Scientist: The target is a Phd/YefM family antitoxin of a type II toxin-antitoxin system from Hyphobacterium sp., possibly just one domain.

Target sequence: MKTYTATEAKNKFGQLLDDAQREPVRIEKHGRRPMVVMTEEAYEFHLLMQQPEIREAVSEGFAQADRGETVDGRTALLRLKEEIANSAVASADD

Starting minibinder: MIEKILDKLIKVFDEEKSNLASAKVYRKKGKYYIILAGFKSSPKIFELIKEALKEELKELKKKKKGKSIKIRKYIYGDREFIEIVFEE

Predicted structure:
Amino acid sequence: MKTYTATEAKNKFGQLLDDAQREPVRIEKHGRRPMVVMTEEAYEFHLLMQQPEIREAVSEGFAQADRGETVDGRTALLRLKEEIANSAVASADD
Amino acid sequence: MIEKILDKLIKVFDEEKSNLASAKVYRKKGKYYIILAGFKSSPKIFELIKEALKEELKELKKKKKGKSIKIRKYIYGDREFIEIVFEE
């Protein structure tokens, strides 16, 4: 993670924004808590992954893909549609 | 609305002959979350999904001010997934 001082962030704001496109950027100022600048997409990803059910679904999907354990998308989505009709989703709700 | 959205997603993936590792739906606090993961990365699939669901987006805006379908692609390392979120 690249770190800017407050003065550097002020003087090089355009460069800071370009750097933030690649990975989150930290801003420091003496006497203040550090701040992070990130893309809106990075922020939304962080919020989404705070939900355990979604984190598990994404992680399992990635692991299955890495092992070559995929099915055609039509079949996968038809299974999902059937699960919803049987109220399987409602039983996992809080 | 969820069944209409799923029917359109089924058409997109069938026509593109695209694979999936995971397709899940979660309902939490009045929102549906559709998570699609483990497909081959393709700008075409994401754009086709957005186009296919364009009318559902209009319908939600028309019925309930400020509500919409959010369709987002997330990239995590060299992998990606698609999230579709909407309120019923």

All structures and outcomes here are computed, not measured.

The first variant changes the binder's Ile10 to Phe and Arg27 to Asp. It binds about as well as the starting baseline: true or false?

Colleague: False; it is predicted to bind worse. Ile10, in the binder's first helix, rests against target Leu77 and Leu78, while Arg27, in its first strand, only grazes Val89 and Asp93. The variant has no reliable pose, so neither mutation can be singled out.

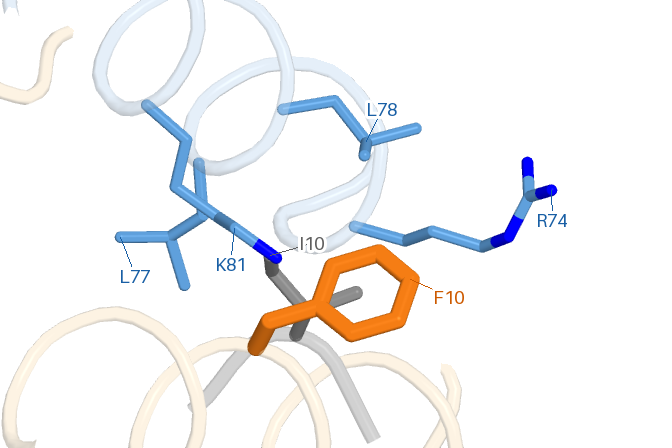
Ile10 to Phe, with the old side chain gray, the new one orange, and target Arg74, Leu77, Leu78 and Lys81 blue. These views use one predicted model apiece and draw its polar contacts as dashes; some don't hold up in repeat predictions, and the text doesn't count them.

Scientist: How would you describe the impact of Arg72 to Lys, in the binder's third strand?

Colleague: Negligible, most likely. Lysine loses arginine's packing against target Glu44 but keeps the salt bridge, so either positive side chain seems to serve.

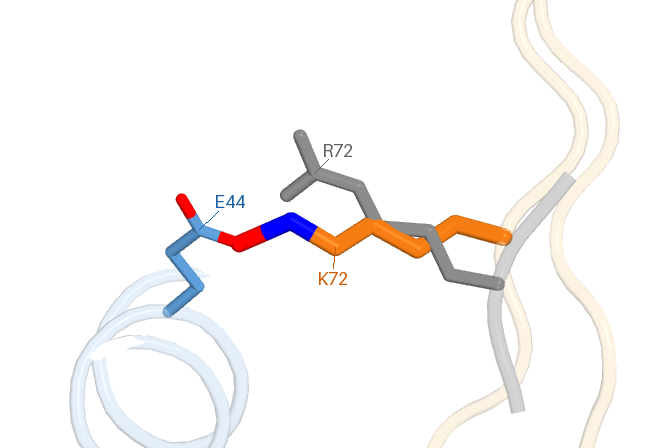
Arg72 to Lys beside target Glu44.

Scientist: Would Asp14 to Glu, in the binder's first helix, gain or lose affinity?

Colleague: Neither; predicted affinity holds. Aspartate already leans on target Arg74. The longer glutamate adds a salt bridge, but an exposed charge pair may earn little because water competes for both partners.

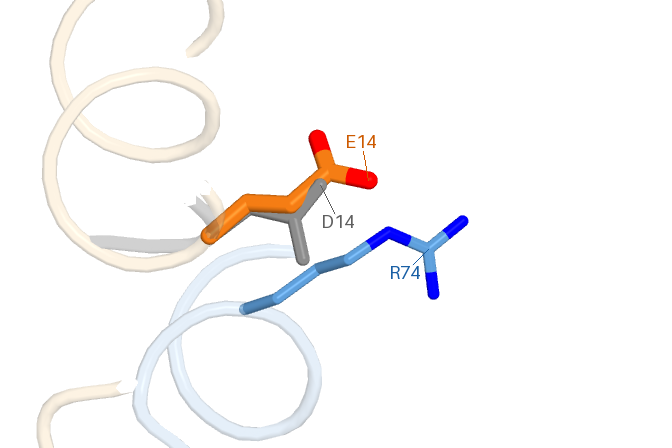
Asp14 to Glu beside target Arg74.

Scientist: Give me a call on the binder's Leu20 to Phe: keep, cut or indifferent?

Colleague: Indifferent; modelled binding is flat. This loop residue forms a backbone hydrogen bond with target Val71 and touches Gly73, Ala76 and Leu77. Phenylalanine loses the last two but retains the bond, which may matter more.

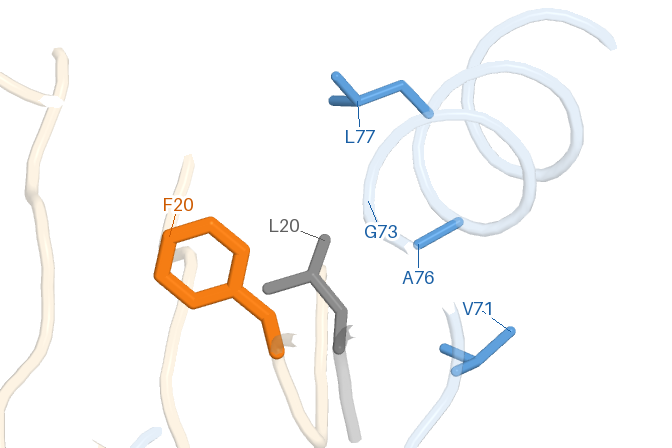
Leu20 to Phe with target Val71, Gly73, Ala76 and Leu77.

Scientist: Is Ile2 to Leu, at the start of the binder's first helix, predicted to strengthen binding?

Colleague: No, it appears comparable. The two side chains are equally large and similarly hydrophobic, and both lie against target Ile84.

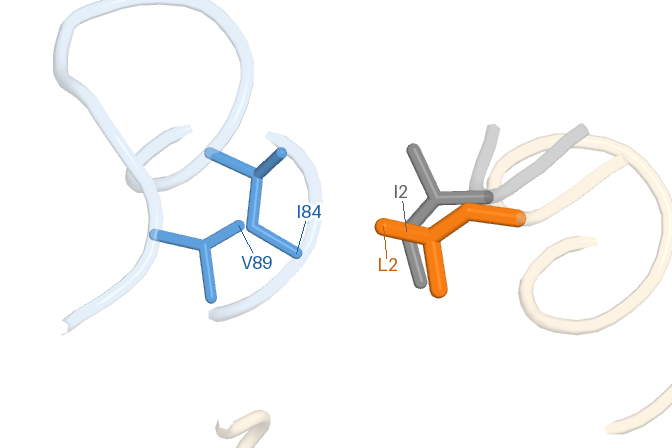
Ile2 to Leu near target Ile84 and Val89.

Scientist: True or false: the binder's Leu20 to Met leaves binding about equal?

Colleague: True, as predicted. Flexible methionine preserves the backbone bond to target Val71 and the packing on Gly73, Ala76 and Leu77. Some contacts elsewhere slip, at no apparent cost.

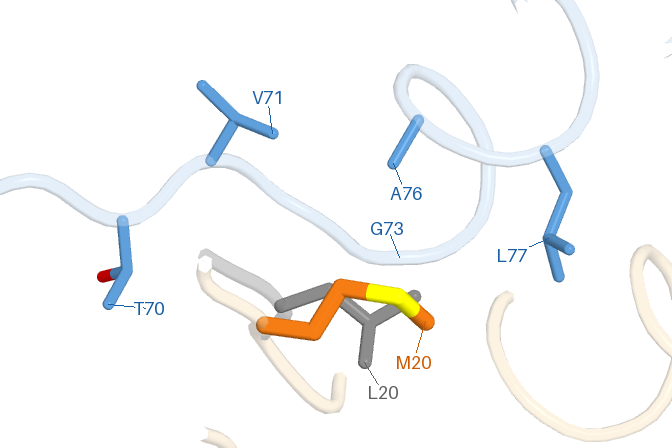
Leu20 to Met with target Val71, Gly73, Ala76 and Leu77.

Scientist: What is the impact of Leu6 to Asn, in the binder's first helix?

Colleague: Most likely negligible. Leucine sits against target Lys81. Asparagine keeps that contact, reaches Ile84 and hydrogen-bonds to the backbone of Leu77, perhaps offsetting the loss of a hydrophobic side chain.

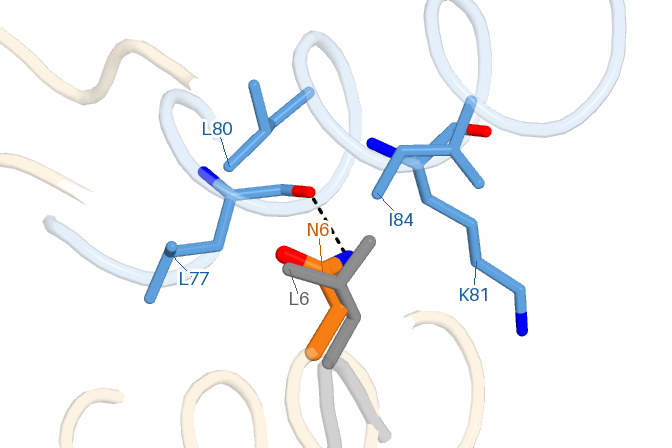
Leu6 to Asn among target Leu77, Leu80, Lys81 and Ile84.

Scientist: Assess the binder's Asp14 to Gln: a gain or a loss?

Colleague: Probably neither. Neutral glutamine still touches target Arg74 and adds a hydrogen bond to it, suggesting that negative charge is optional here.

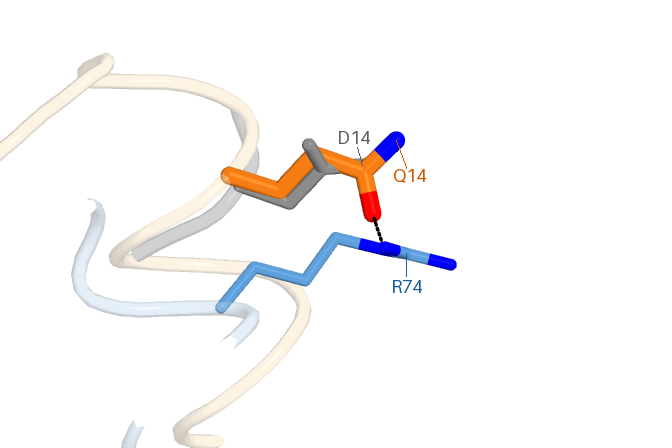
Asp14 to Gln beside target Arg74.

Scientist: Keep, cut or indifferent on Tyr76 to Arg, in the binder's third strand?

Colleague: Keep; predicted binding improves, making this the baseline. Both side chains lie against target Phe45 and Phe62, so the contacts alone don't explain the gain. Arginine's positive charge may suit those aromatic rings and the acidic surface around them.

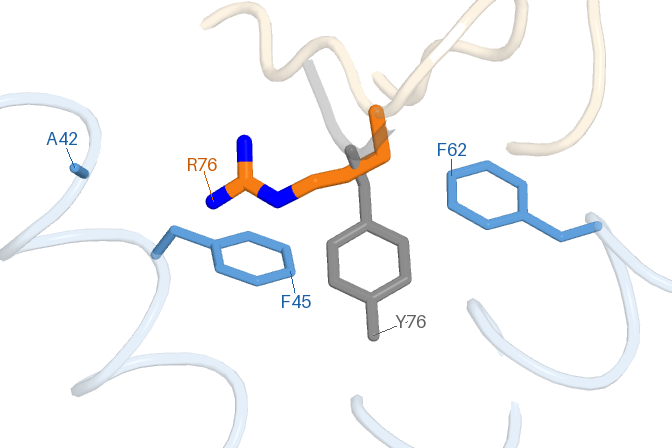
Tyr76 to Arg with target Ala42, Phe45 and Phe62.

Scientist: On this baseline, is the binder's Asp14 to Glu predicted to bind more strongly?

Colleague: No, it looks comparable again. Glutamate once more adds a salt bridge to the contact with target Arg74, with no net benefit, so Asp14 stays.

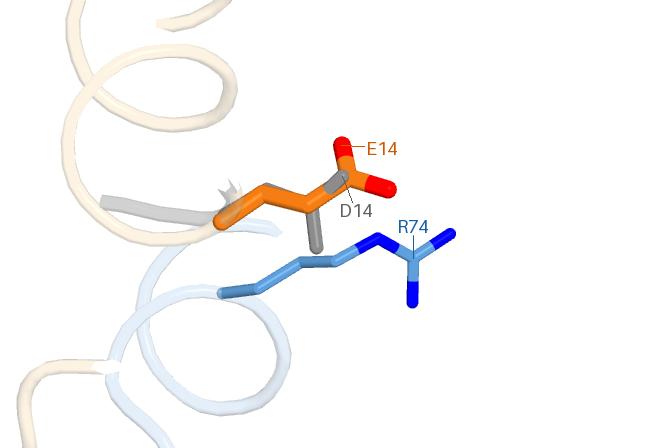
Asp14 to Glu next to target Arg74.

Scientist: The next variant pairs the binder's Ile10 to Lys with Ser18 to Tyr. It matches the baseline: true or false?

Colleague: False; its modelled binding is worse. Lysine still touches target Leu77 and Leu78, but also meets Arg74, placing a positive charge by hydrophobic residues and a like charge. Tyr18, in the loop, keeps serine's backbone bond to target Gly73. Farther off, binder Arg72 loses its salt bridge to target Glu44. Lysine is a plausible culprit, though neither mutation is isolated.

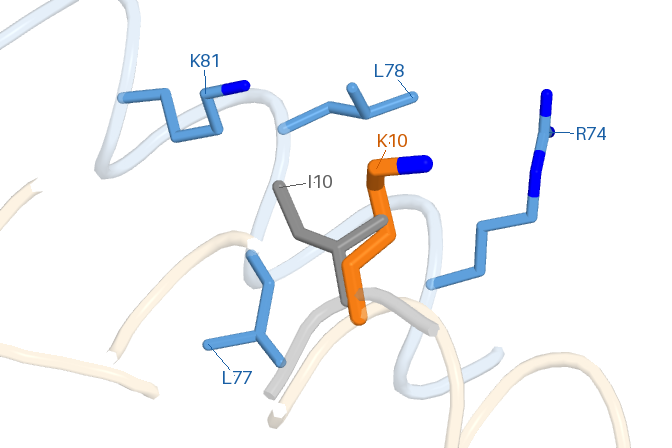
Ile10 to Lys with target Arg74, Leu77, Leu78 and Lys81.

Scientist: How would you describe the effect of Phe81 to Leu, in the binder's fourth strand?

Colleague: Positive, most likely, and it joins the baseline. Phenylalanine spans target Phe45, Leu48, Met49, Val58 and Phe62. Leucine gives up Leu48 and Met49, while binder Ala37 comes to touch target Phe62. A smaller hydrophobic side chain may let the sheet settle more comfortably on these helices.

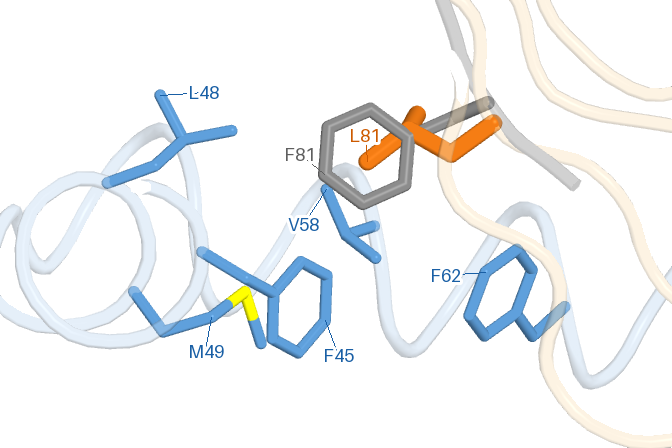
Phe81 to Leu among target Phe45, Leu48, Met49, Val58 and Phe62.

Scientist: Is the binder's Ile2 to Trp likely to gain or lose affinity?

Colleague: Affinity probably holds. Isoleucine only brushes target Ile84 in this baseline, whereas tryptophan covers Lys81, Ile84 and Ala85, and binder Glu3 gains a salt bridge to target Lys81. Extra contact at this edge seems to count for little.

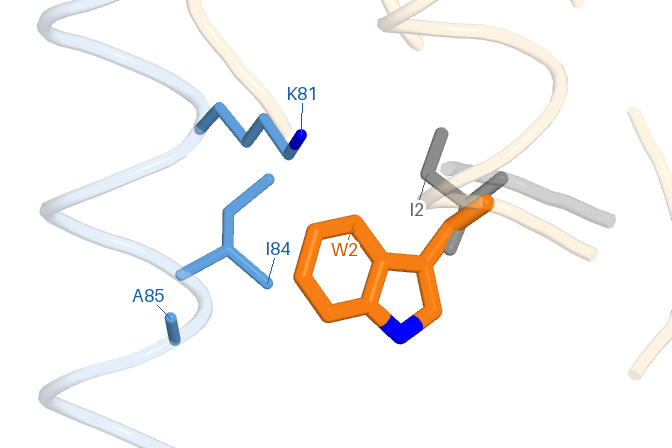
Ile2 to Trp with target Lys81, Ile84 and Ala85.

Scientist: Your call on Tyr74 to Asp, in the binder's third strand?

Colleague: Cut; predicted binding is far worse. Tyrosine lies across target Glu41, Glu44 and Phe45, while aspartate makes no lasting contact. Losing the ring and bringing negative charge toward those glutamates probably both hurt.

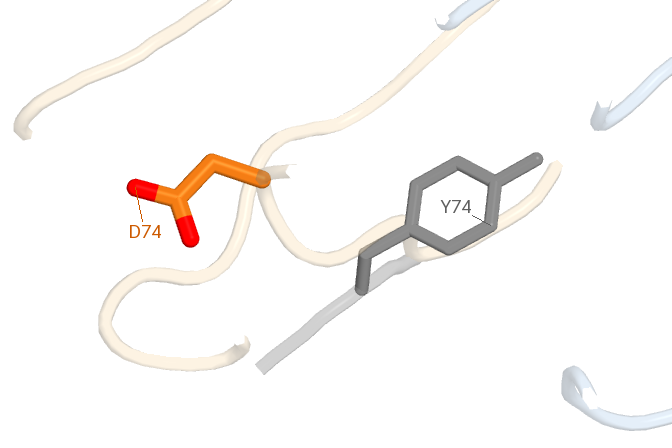
Tyr74 to Asp, with the old binder laid onto the new pose and no target residue close enough to draw.

Scientist: Take Tyr26 to Leu with Ala37 to Ile, in the binder's first and second strands. Is binding predicted to be stronger?

Colleague: Yes, it appears stronger, and both enter the baseline. Leu26 keeps target Ile54 but drops tyrosine's contacts with Glu53 and Ala57. Ile37 retains alanine's contacts with target Gly61 and Phe62 and adds Val58. It may fill the space over the glycine, which has no side chain, but the credit belongs to the pair.

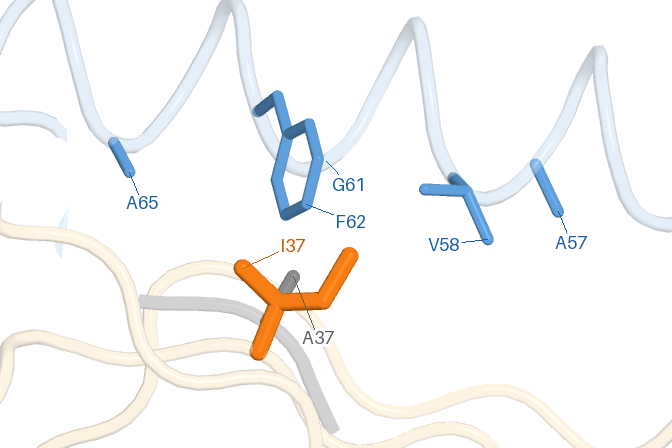
Ala37 to Ile with target Ala57, Val58, Gly61, Phe62 and Ala65.

Scientist: True or false: Ser18 to Ala, in the binder's loop, binds about like the baseline?

Colleague: True, by prediction. The hydrogen bond to target Gly73 runs between backbones, so it survives without serine's hydroxyl.

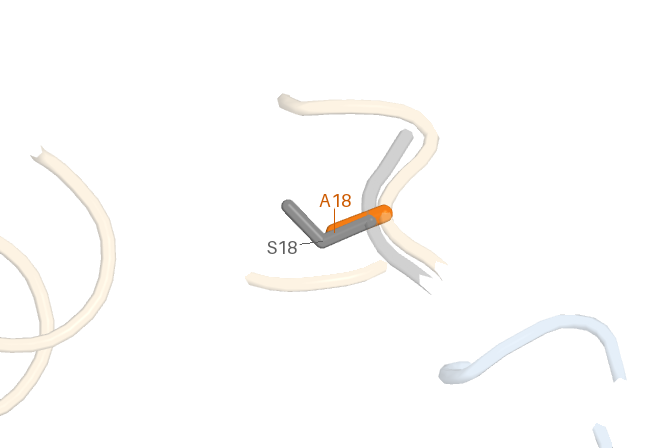
Ser18 to Ala, with no target residue close enough to draw.

Scientist: And the impact of Ala23 to Gly, in the binder's first strand?

Colleague: Negligible, most likely. Alanine only skims target Ala76, Leu77 and Leu80, and glycine still skims Leu80, so the methyl group seems to contribute little.

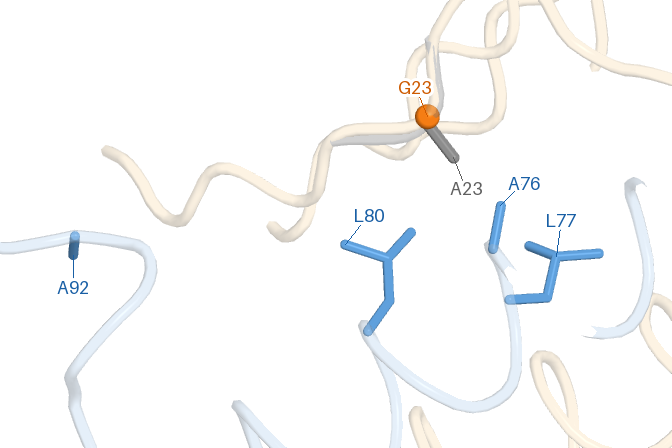
Ala23 to Gly near target Ala76, Leu77 and Leu80.

Scientist: Which design comes out best overall?

Colleague: The one carrying Tyr26 to Leu, Ala37 to Ile, Tyr76 to Arg and Phe81 to Leu. It is predicted to bind far better than the start, with a confidently modelled interface.

Final sequence: MIEKILDKLIKVFDEEKSNLASAKVLRKKGKYYIILIGFKSSPKIFELIKEALKEELKELKKKKKGKSIKIRKYIRGDRELIEIVFEE

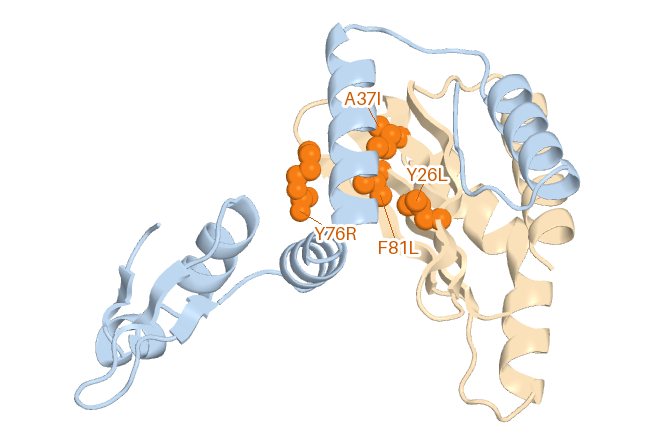
The final complex, with the target pale blue, the binder pale orange and the changed side chains as orange spheres.

Scientist: So what does this target want from a binder?

Colleague: The predictions favor a sheet fitted to the hydrophobic patch around target Phe45, Leu48, Val58 and Phe62. On the binder, that means leucine rather than phenylalanine at 81, tyrosine at 74, and isoleucine at 37, supported only together with leucine at 26.

They also favor positive charge along the patch's acidic rim. In the final model, binder Arg72, Arg76 and Arg79 pair with target Glu44, Glu41 and Asp66, respectively. Aspartate at binder position 74 is the clearest thing to avoid.

The binder's first helix covers target Leu77 and Leu78. Ile10 is the safer choice there, although its replacements fare worse only alongside other mutations. Binder positions 18 and 20 hold target Gly73 and Val71 through the backbone and allow some side-chain variation. Positions 2, 6, 14 and 23 tolerate the changes tried, and added contacts there bring no predicted gain.